# Editing a nanobody against an antibiotic biosynthesis monooxygenase

Our target is an antibiotic biosynthesis monooxygenase from Actinomycetes: MTFIQIVEMRSRNIDELRALYERWEQATEGTATLRRSILTQNRNDPHQVTIIAFFDSYEAAMQNSRLPETTALAGKAAALAEGPLAFHDLDVLDEHPGTTRVSP

Our starting nanobody, numbered sequentially along its chain, is: QVQLQESGGGLVQAGGSLRLSCAASGSTSSLNFMGWYRQAPGKQRELVAVIFGRESAYADSVKGRFTISRDNAKNTVYLQMDSLRPEDTAVYYCNAGISALSSDQYWGQGTQVTVSS

This is the structural model for those sequences.
Amino acid sequence: MTFIQIVEMRSRNIDELRALYERWEQATEGTATLRRSILTQNRNDPHQVTIIAFFDSYEAAMQNSRLPETTALAGKAAALAEGPLAFHDLDVLDEHPGTTRVSP
Amino acid sequence: QVQLQESGGGLVQAGGSLRLSCAASGSTSSLNFMGWYRQAPGKQRELVAVIFGRESAYADSVKGRFTISRDNAKNTVYLQMDSLRPEDTAVYYCNAGISALSSDQYWGQGTQVTVSS
Repeated sequence: MTFIQIVEMRSRNIDELRALYERWEQATEGTATLRRSILTQNRNDPHQVTIIAFFDSYEAAMQNSRLPETTALAGKAAALAEGPLAFHDLDVLDEHPGTTRVSP
Repeated sequence: QVQLQESGGGLVQAGGSLRLSCAASGSTSSLNFMGWYRQAPGKQRELVAVIFGRESAYADSVKGRFTISRDNAKNTVYLQMDSLRPEDTAVYYCNAGISALSSDQYWGQGTQVTVSS
């Protein structure tokens, strides 16, 4: 069952968060279980950051979280945040591709 | 279930030192992430220091003055606070998690640190 983790945080250091992710990605090439990661910034509160991480399963997410590189990423990300990180661990029930009309 | 208990807070003059302790009890065998946050009146709770595996990270405001350490045999994390400043005055909270990216997060009740000028 596809699993999503949402991480919410406040940060004034978004460029450093992006650089931290890039270093993590290089360090975990070939061993990471992360399928997709989306970094977002709230349009109306630019210090509110939401990260959406996709895994094939909860077990794959837990495997990723135990990698030393991921533990280091999480600790360093916490140091770039204003306040604690908030987490949401989500099982995907349904996924719908949508019906987008193609523009001429 | 994990319970966290802070100790070591108090009143100290600027330039002084304090050592905070946070003892974890209960189902502690899988705690990988432990740290300290603080909250001054009217401010948001902010990170002070975290320890994860054999690594640590600090807020810029405390780097070089504060040191986090962990005694795994006692399931206890410590915060050595040196060269204290009045702006370090806050309630200090211990935080722990089973994984660095786990929603299972635990908090202590807090210990007051007051730094007088």

Every structure and outcome here is a model's prediction, untested by experiment.

## Ser99His/Leu101Phe

With Ser99His/Leu101Phe, predicted affinity improves greatly over the starting design. Both positions lie in the binder's CDR3. Ser99 only hydrogen-bonds to the target's Ser65, whereas histidine lies against Met62, Ser65 and Arg66. Leu101 touches the target's Ala74 and Phe87; phenylalanine gives up a backbone hydrogen bond to Gln5 but also reaches Val7, Thr70 and Leu73, apparently filling a largely hydrophobic pocket. We can't divide the credit yet, but this mutant becomes the incumbent, our best design so far.

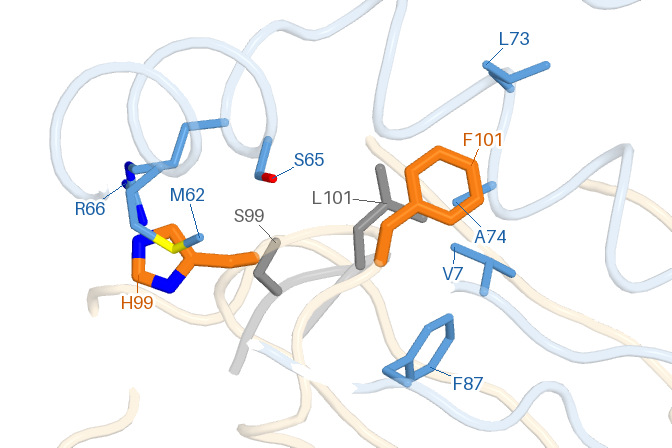
Ser99His/Leu101Phe near the target's Met62, Ser65, Arg66 and Phe87, with old side chains gray, new ones orange and target residues blue. Dashes in these pictures mark polar contacts in a single prediction; the text counts only contacts that most of the models share.

## Ala100Asp/Ser102Tyr

The predicted verdict on Ala100Asp/Ser102Tyr is strongly detrimental. In the incumbent's CDR3, Ala100 sits against the target's Ser65 and Thr70, bonding backbone to backbone with Ser65, while Ser102 touches Met62 and hydrogen-bonds to Asp89. The mutant can't be placed reliably, so we have no new contacts to read. Added bulk or a buried charge might be responsible.

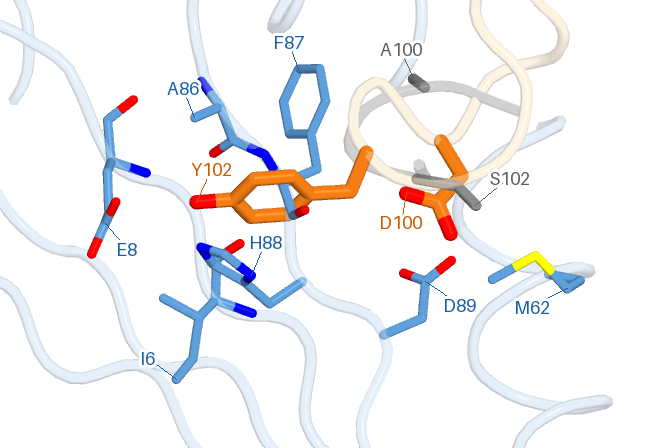
Ala100Asp/Ser102Tyr laid onto the earlier pose, near the target's Met62, Phe87 and Asp89.

## Asn32Ser/Phe101Leu

Following Asn32Ser/Phe101Leu, this binder is expected to bind more weakly. Position 32, in CDR1, only grazes the target either way. Leucine at 101 regains the bond to the target's Gln5 but lets go of Val7 and Leu73, and the binder's Ala100 loses its backbone pairing with Ser65. I suspect the missing ring, though the edits come together.

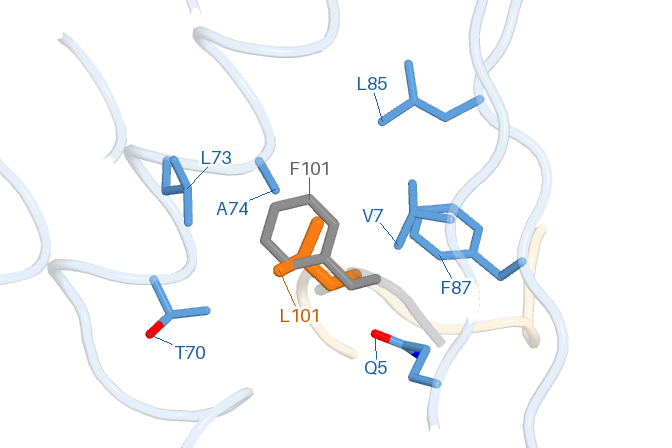
Phe101Leu among the target's Gln5, Val7, Leu73 and Phe87.

## Glu55Asp/Ala100His

The way I read the prediction, Glu55Asp/Ala100His is a large loss for binding. The binder's Glu55, in CDR2, forms a salt bridge with the target's Lys76, which the shorter aspartate loses. Histidine at 100 leaves the target's Ser65 and Thr70 for Ala74, and the binder's Ser102 and Ser103 lose hydrogen bonds to Asp89. Either edit could be costly.

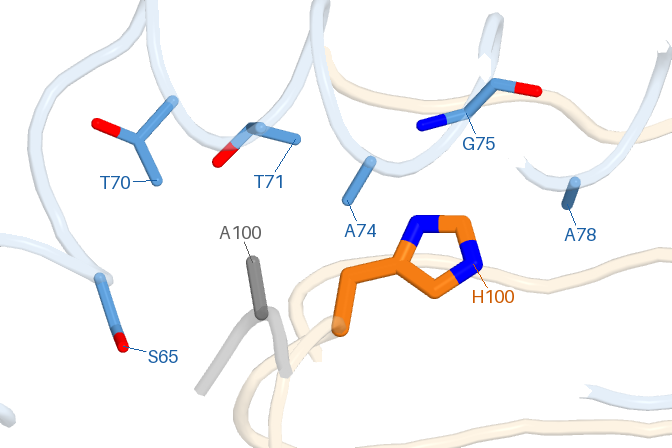
Ala100His near the target's Ser65, Thr70 and Ala74.

## Phe101Met

Here's my read on Phe101Met: probably a loss in affinity, going by the model. Methionine keeps the target's Ala74 and Phe87 and bonds through its backbone to Gln5, but misses Val7, Thr70 and Leu73. The binder's Ala100 again loses its backbone pairing. This edit stands alone, so we can infer that a flexible hydrophobic chain serves the pocket less well than the ring.

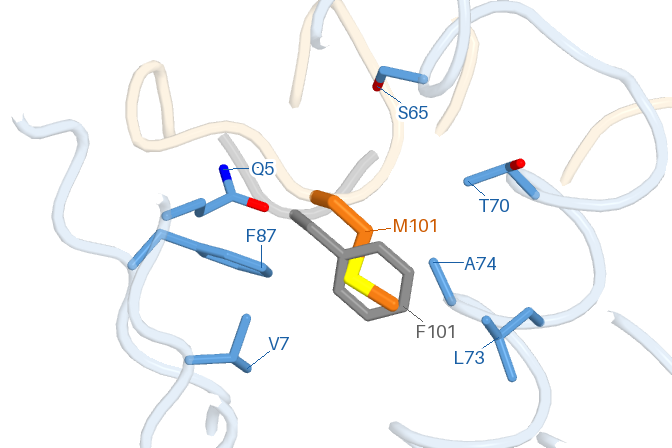
Phe101Met among the target's Val7, Thr70, Leu73 and Phe87.

## Asn32Asp/Tyr58Phe

Next to the incumbent, Asn32Asp/Tyr58Phe is predicted to bind about equally well. The binder's Asn32 brushes the target's Ser65, Arg66 and Thr71, and Tyr58, in CDR2, brushes Ala79. Neither replacement makes lasting contact, so these side chains seem to contribute little. We keep the incumbent.

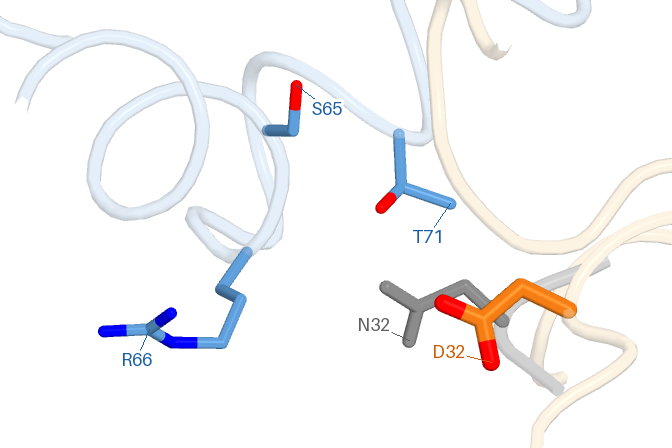
Asn32Asp near the target's Ser65, Arg66 and Thr71.

## Ser103Asn

With Ser103Asn, computed affinity improves over the incumbent. This CDR3 serine rests on the target's Phe87 and hydrogen-bonds to Asp89. Asparagine stays on Phe87 and trades the Asp89 bonds for one to Phe87's backbone, plausibly anchoring the loop to that strand. Nearby, the binder's His99 gains a hydrogen bond to Ser65, and Phe101 gains one to Gln5 while slipping off Val7. This is our new incumbent.

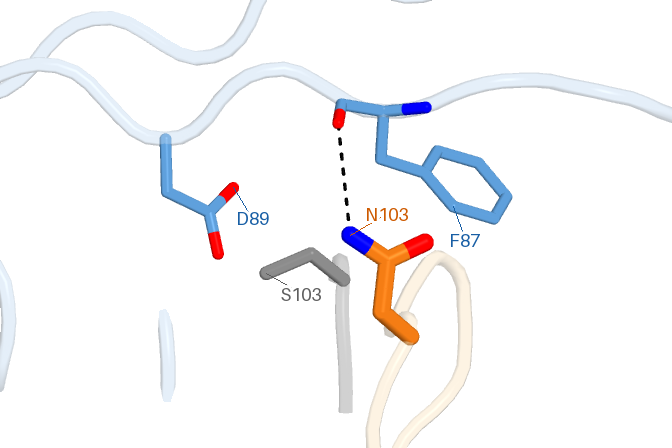
Ser103Asn beside the target's Phe87 and Asp89.

## Phe52Tyr/Phe101Trp

For Phe52Tyr/Phe101Trp, the modelled verdict is severely detrimental. In CDR2, tyrosine keeps Phe52's contacts with the target's Thr71 and Ala72 but loses Lys76, and the binder's Glu55 loses its salt bridge. Tryptophan at 101 actually touches more, adding the target's Val7, Ala77 and Leu85. Perhaps the bigger ring displaces the rest of the binder, though the tyrosine could also be responsible.

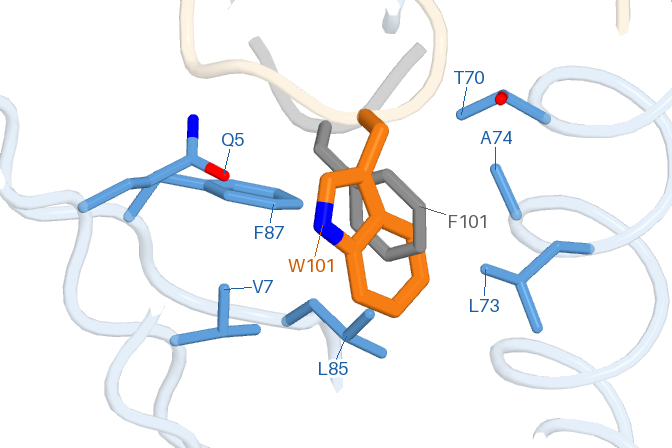
Phe101Trp among the target's Gln5, Val7, Leu85 and Phe87.

## Asn32Arg/His99Arg

Following Asn32Arg/His99Arg, predicted binding is about as strong as before. Position 32 remains peripheral. Arginine at 99 preserves packing on the target's Met62 and Ser65, but loses histidine's hydrogen bond and brings positive charge close to Arg66. The retained packing may be what counts. The incumbent stays.

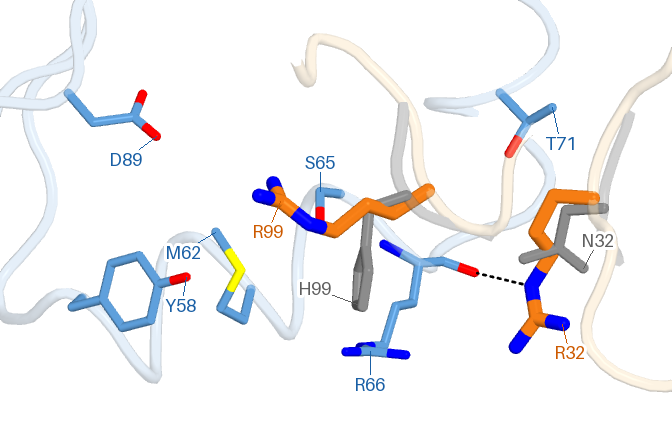
Asn32Arg/His99Arg near the target's Met62, Ser65, Arg66 and Thr71.

## Tyr58Trp/Phe101Tyr

As I see it, Tyr58Trp/Phe101Tyr is a heavy predicted loss for binding. Position 58 still only skims the target's Ala79. Tyrosine at 101 keeps phenylalanine's packing and even adds Val7 and a hydrogen bond to the target's Tyr21. The contacts don't explain this result, although burying a hydroxyl can cost more than its bond repays.

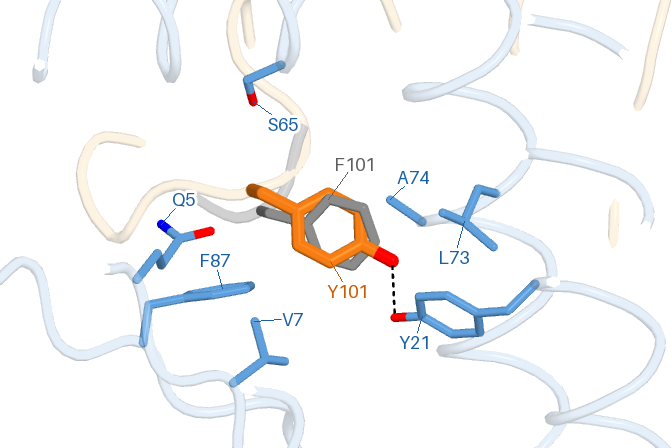
Phe101Tyr near the target's Val7, Tyr21, Leu73 and Phe87.

## Tyr58Leu/Phe101Val

My read on Tyr58Leu/Phe101Val is a probable large drop in computed affinity. Leucine at 58 loses an already faint contact. Valine at 101 touches the target's Gln5, Ser65, Thr70 and Phe87 but no longer Leu73 or Ala74, and the binder's Ala100 loses its backbone pairing. An underfilled pocket seems the likelier cause.

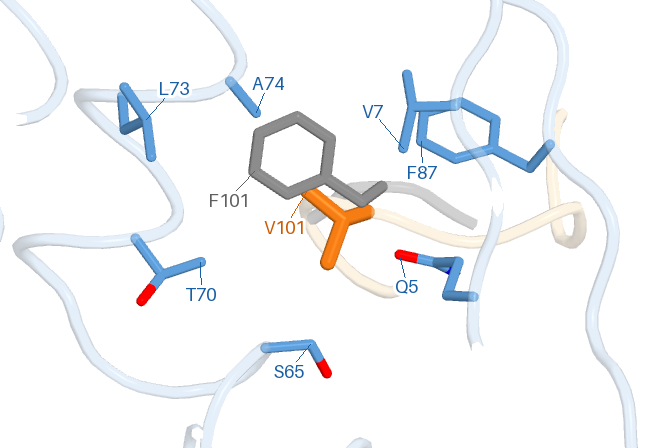
Phe101Val among the target's Gln5, Ser65, Thr70 and Phe87.

## Asn103Gly

Next to the incumbent, the Asn103Gly mutant binds worse in the model. Glycine gives up both the packing on the target's Phe87 and the hydrogen bond to its backbone. The bonds that the binder's His99 and Phe101 gained with asparagine disappear too, supporting the idea that Asn103 steadies the loop.

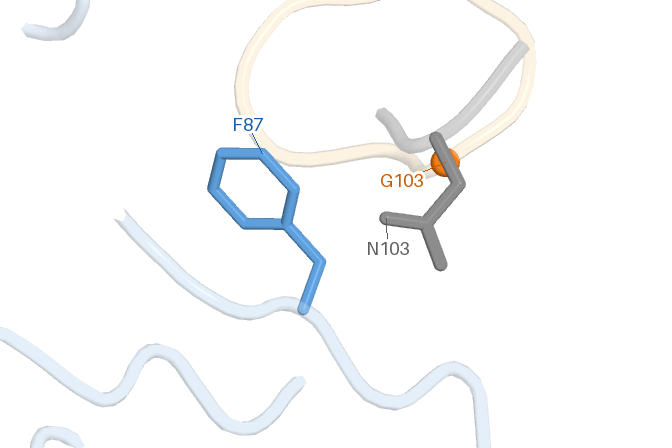
Asn103Gly beside the target's Phe87.

## Phe101Met/Asn103Asp

With Phe101Met/Asn103Asp, expected affinity falls far below the incumbent's. This time methionine keeps the ring's packing partners, although it was unfavorable on its own earlier. Aspartate at 103 loses the bond to the backbone of the target's Phe87 and sits close to Asp89. Repulsion between those negative charges plausibly adds to the cost.

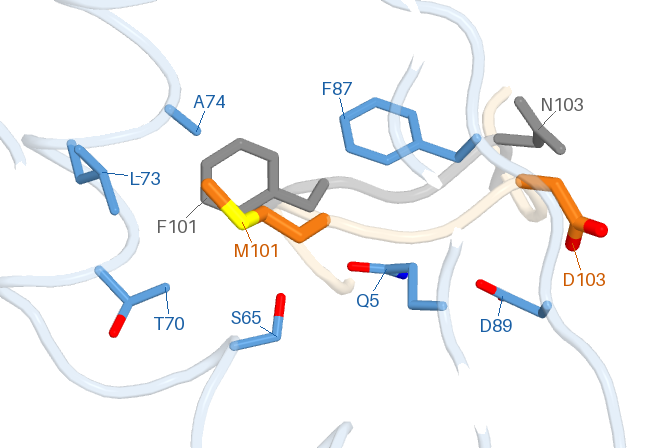
Phe101Met/Asn103Asp near the target's Leu73, Phe87 and Asp89.

## Asn32Phe

The computed verdict on Asn32Phe is sharply detrimental. Where asparagine only brushes the target's Arg66 and Thr71, phenylalanine presses on Thr71. Meanwhile the binder's Phe33 loses Thr71, Phe52 loses Lys76, and framework contacts with the target's Pro84 rearrange. Since a mutant with flexible arginine here holds up, I infer that the rigid ring disturbs how the binder sits.

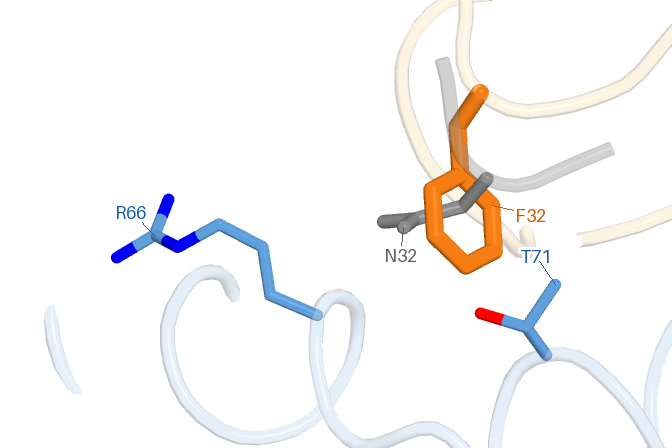
Asn32Phe beside the target's Arg66 and Thr71.

## Phe52Leu/Phe101Ala

Following Phe52Leu/Phe101Ala, we expect much weaker binding. Leucine at 52 stays on the target's Thr71 and Ala72, exchanging Lys76 for Gly75. Alanine at 101 abandons the target's Thr70, Leu73 and Ala74, and the binder's Ala100 loses its backbone pairing. The emptied pocket is my main suspect, though neither edit is isolated.

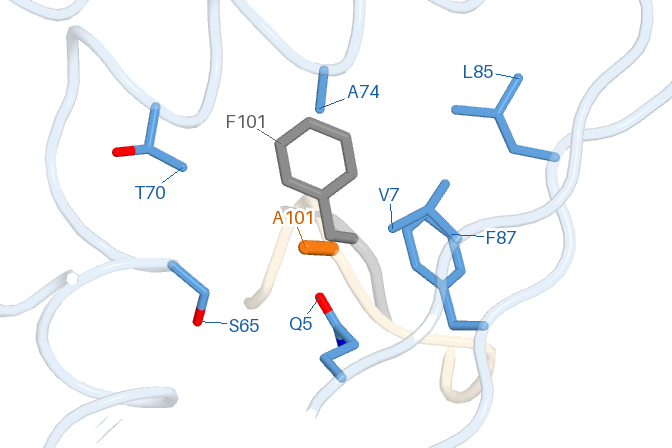
Phe101Ala among the target's Gln5, Thr70, Ala74 and Phe87.

## Ile98Leu/Ala100Pro

To my eye, Ile98Leu/Ala100Pro is a major loss for modelled binding, and CDR3 shifts. Position 98 moves from the target's Arg66 to Thr71, position 100 from Ser65 and Thr70 to Ala74, Gly75 and Ala78, and the binder's His99 leaves Met62 and Arg66. Proline restricts the backbone and lacks an amide hydrogen, which may prevent the pairing with Ser65.

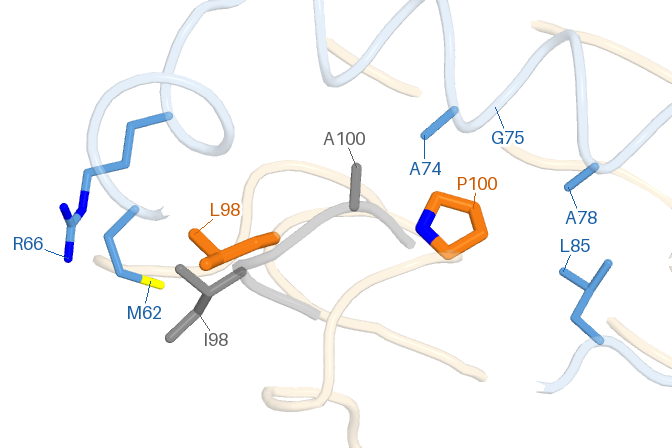
Ile98Leu/Ala100Pro near the target's Met62, Arg66, Ala74 and Ala78, with the old binder laid onto the new pose.

## Tyr58Glu/Phe101Leu

Here's my read on Tyr58Glu/Phe101Leu: the prediction points to a steep loss in affinity. Glutamate, like tyrosine, hardly meets the target's Ala79. Leucine again misses the target's Leu73, and the binder's Ala100 loses its hold on Ser65's backbone and Thr70. That echoes the earlier leucine mutant, though we can't rule out a cost from glutamate.

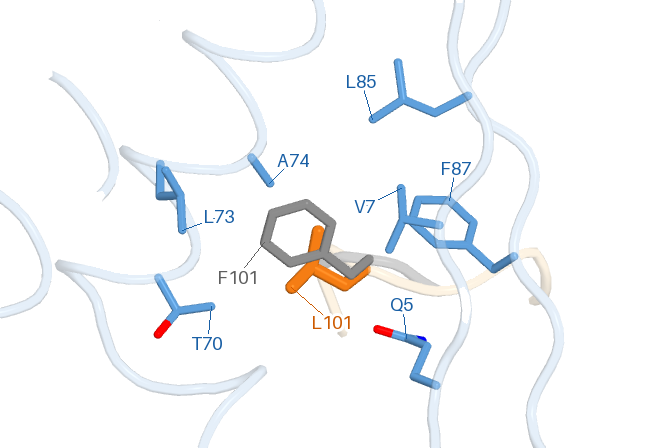
Phe101Leu among the target's Thr70, Leu73, Ala74 and Phe87.

## Phe33Tyr/Ala59Pro

Next to the incumbent, Phe33Tyr/Ala59Pro is predicted to bind better. In CDR1, tyrosine rests on the target's Thr71 just as phenylalanine does; in CDR2, proline grazes Ala79 just as alanine does. The binder's Phe52 gains Gly75, but the contacts hardly explain the improvement. Proline might stiffen its stretch of backbone. We carry both edits forward.

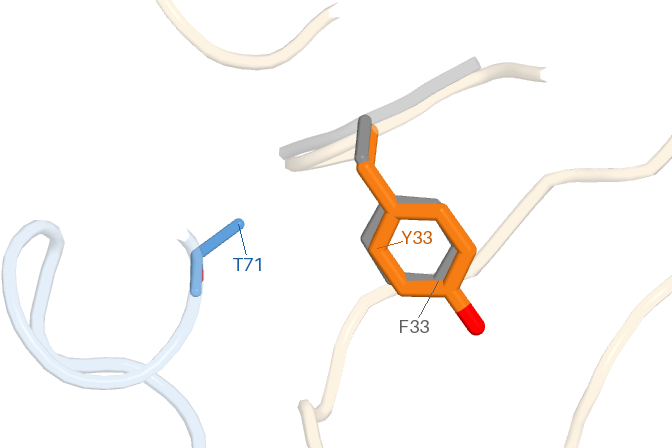
Phe33Tyr beside the target's Thr71.

## What this target wants

Our best design carries Phe33Tyr/Ala59Pro/Ser99His/Leu101Phe/Ser103Asn. It is predicted to bind far better than the starting nanobody, with a confidently modelled interface.

Its sequence is: QVQLQESGGGLVQAGGSLRLSCAASGSTSSLNYMGWYRQAPGKQRELVAVIFGRESAYPDSVKGRFTISRDNAKNTVYLQMDSLRPEDTAVYYCNAGIHAFSNDQYWGQGTQVTVSS

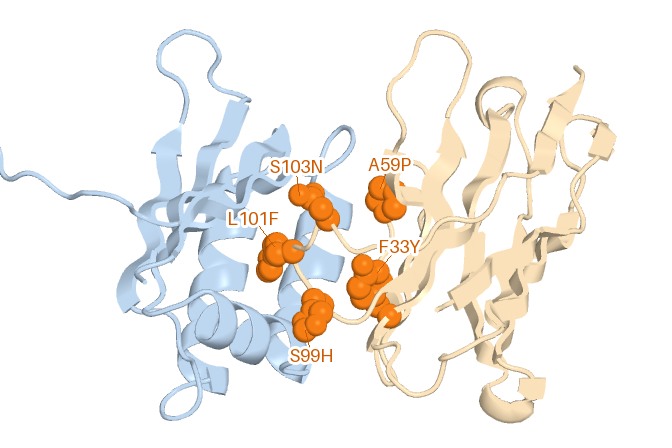
The final complex, with the target pale blue, the binder pale orange and side chains that differ from the start as orange spheres.

The predictions favor an interface built around CDR3. At binder position 101 they prefer phenylalanine, between the target's helical Thr70, Leu73 and Ala74 and its Leu85 and Phe87. Every mutant replacing that ring fares worse, though only methionine is tried alone. They favor small alanine at 100, paired with the backbone of the target's Ser65; histidine at 99, or possibly arginine, covering Met62 and Ser65; and neutral asparagine at 103, bonding to Phe87's backbone.

Around that core, the favored design sets Tyr33 on the target's Thr71, Phe52 along the same helix and Glu55 within reach of Lys76, with Pro59 at the edge. Its framework Gln44 rests on the target's Pro84, and Leu47 on Ala78 and Ala79.

The predictions argue against phenylalanine at binder position 32 and glycine at 103. Less directly, from paired edits, they discourage bulk, charge or proline at 100, a shorter acid at 55, and negative charge facing the target's Asp89. They also warn us against chasing extra contacts, especially where those come at the expense of the ones already holding the binder in place.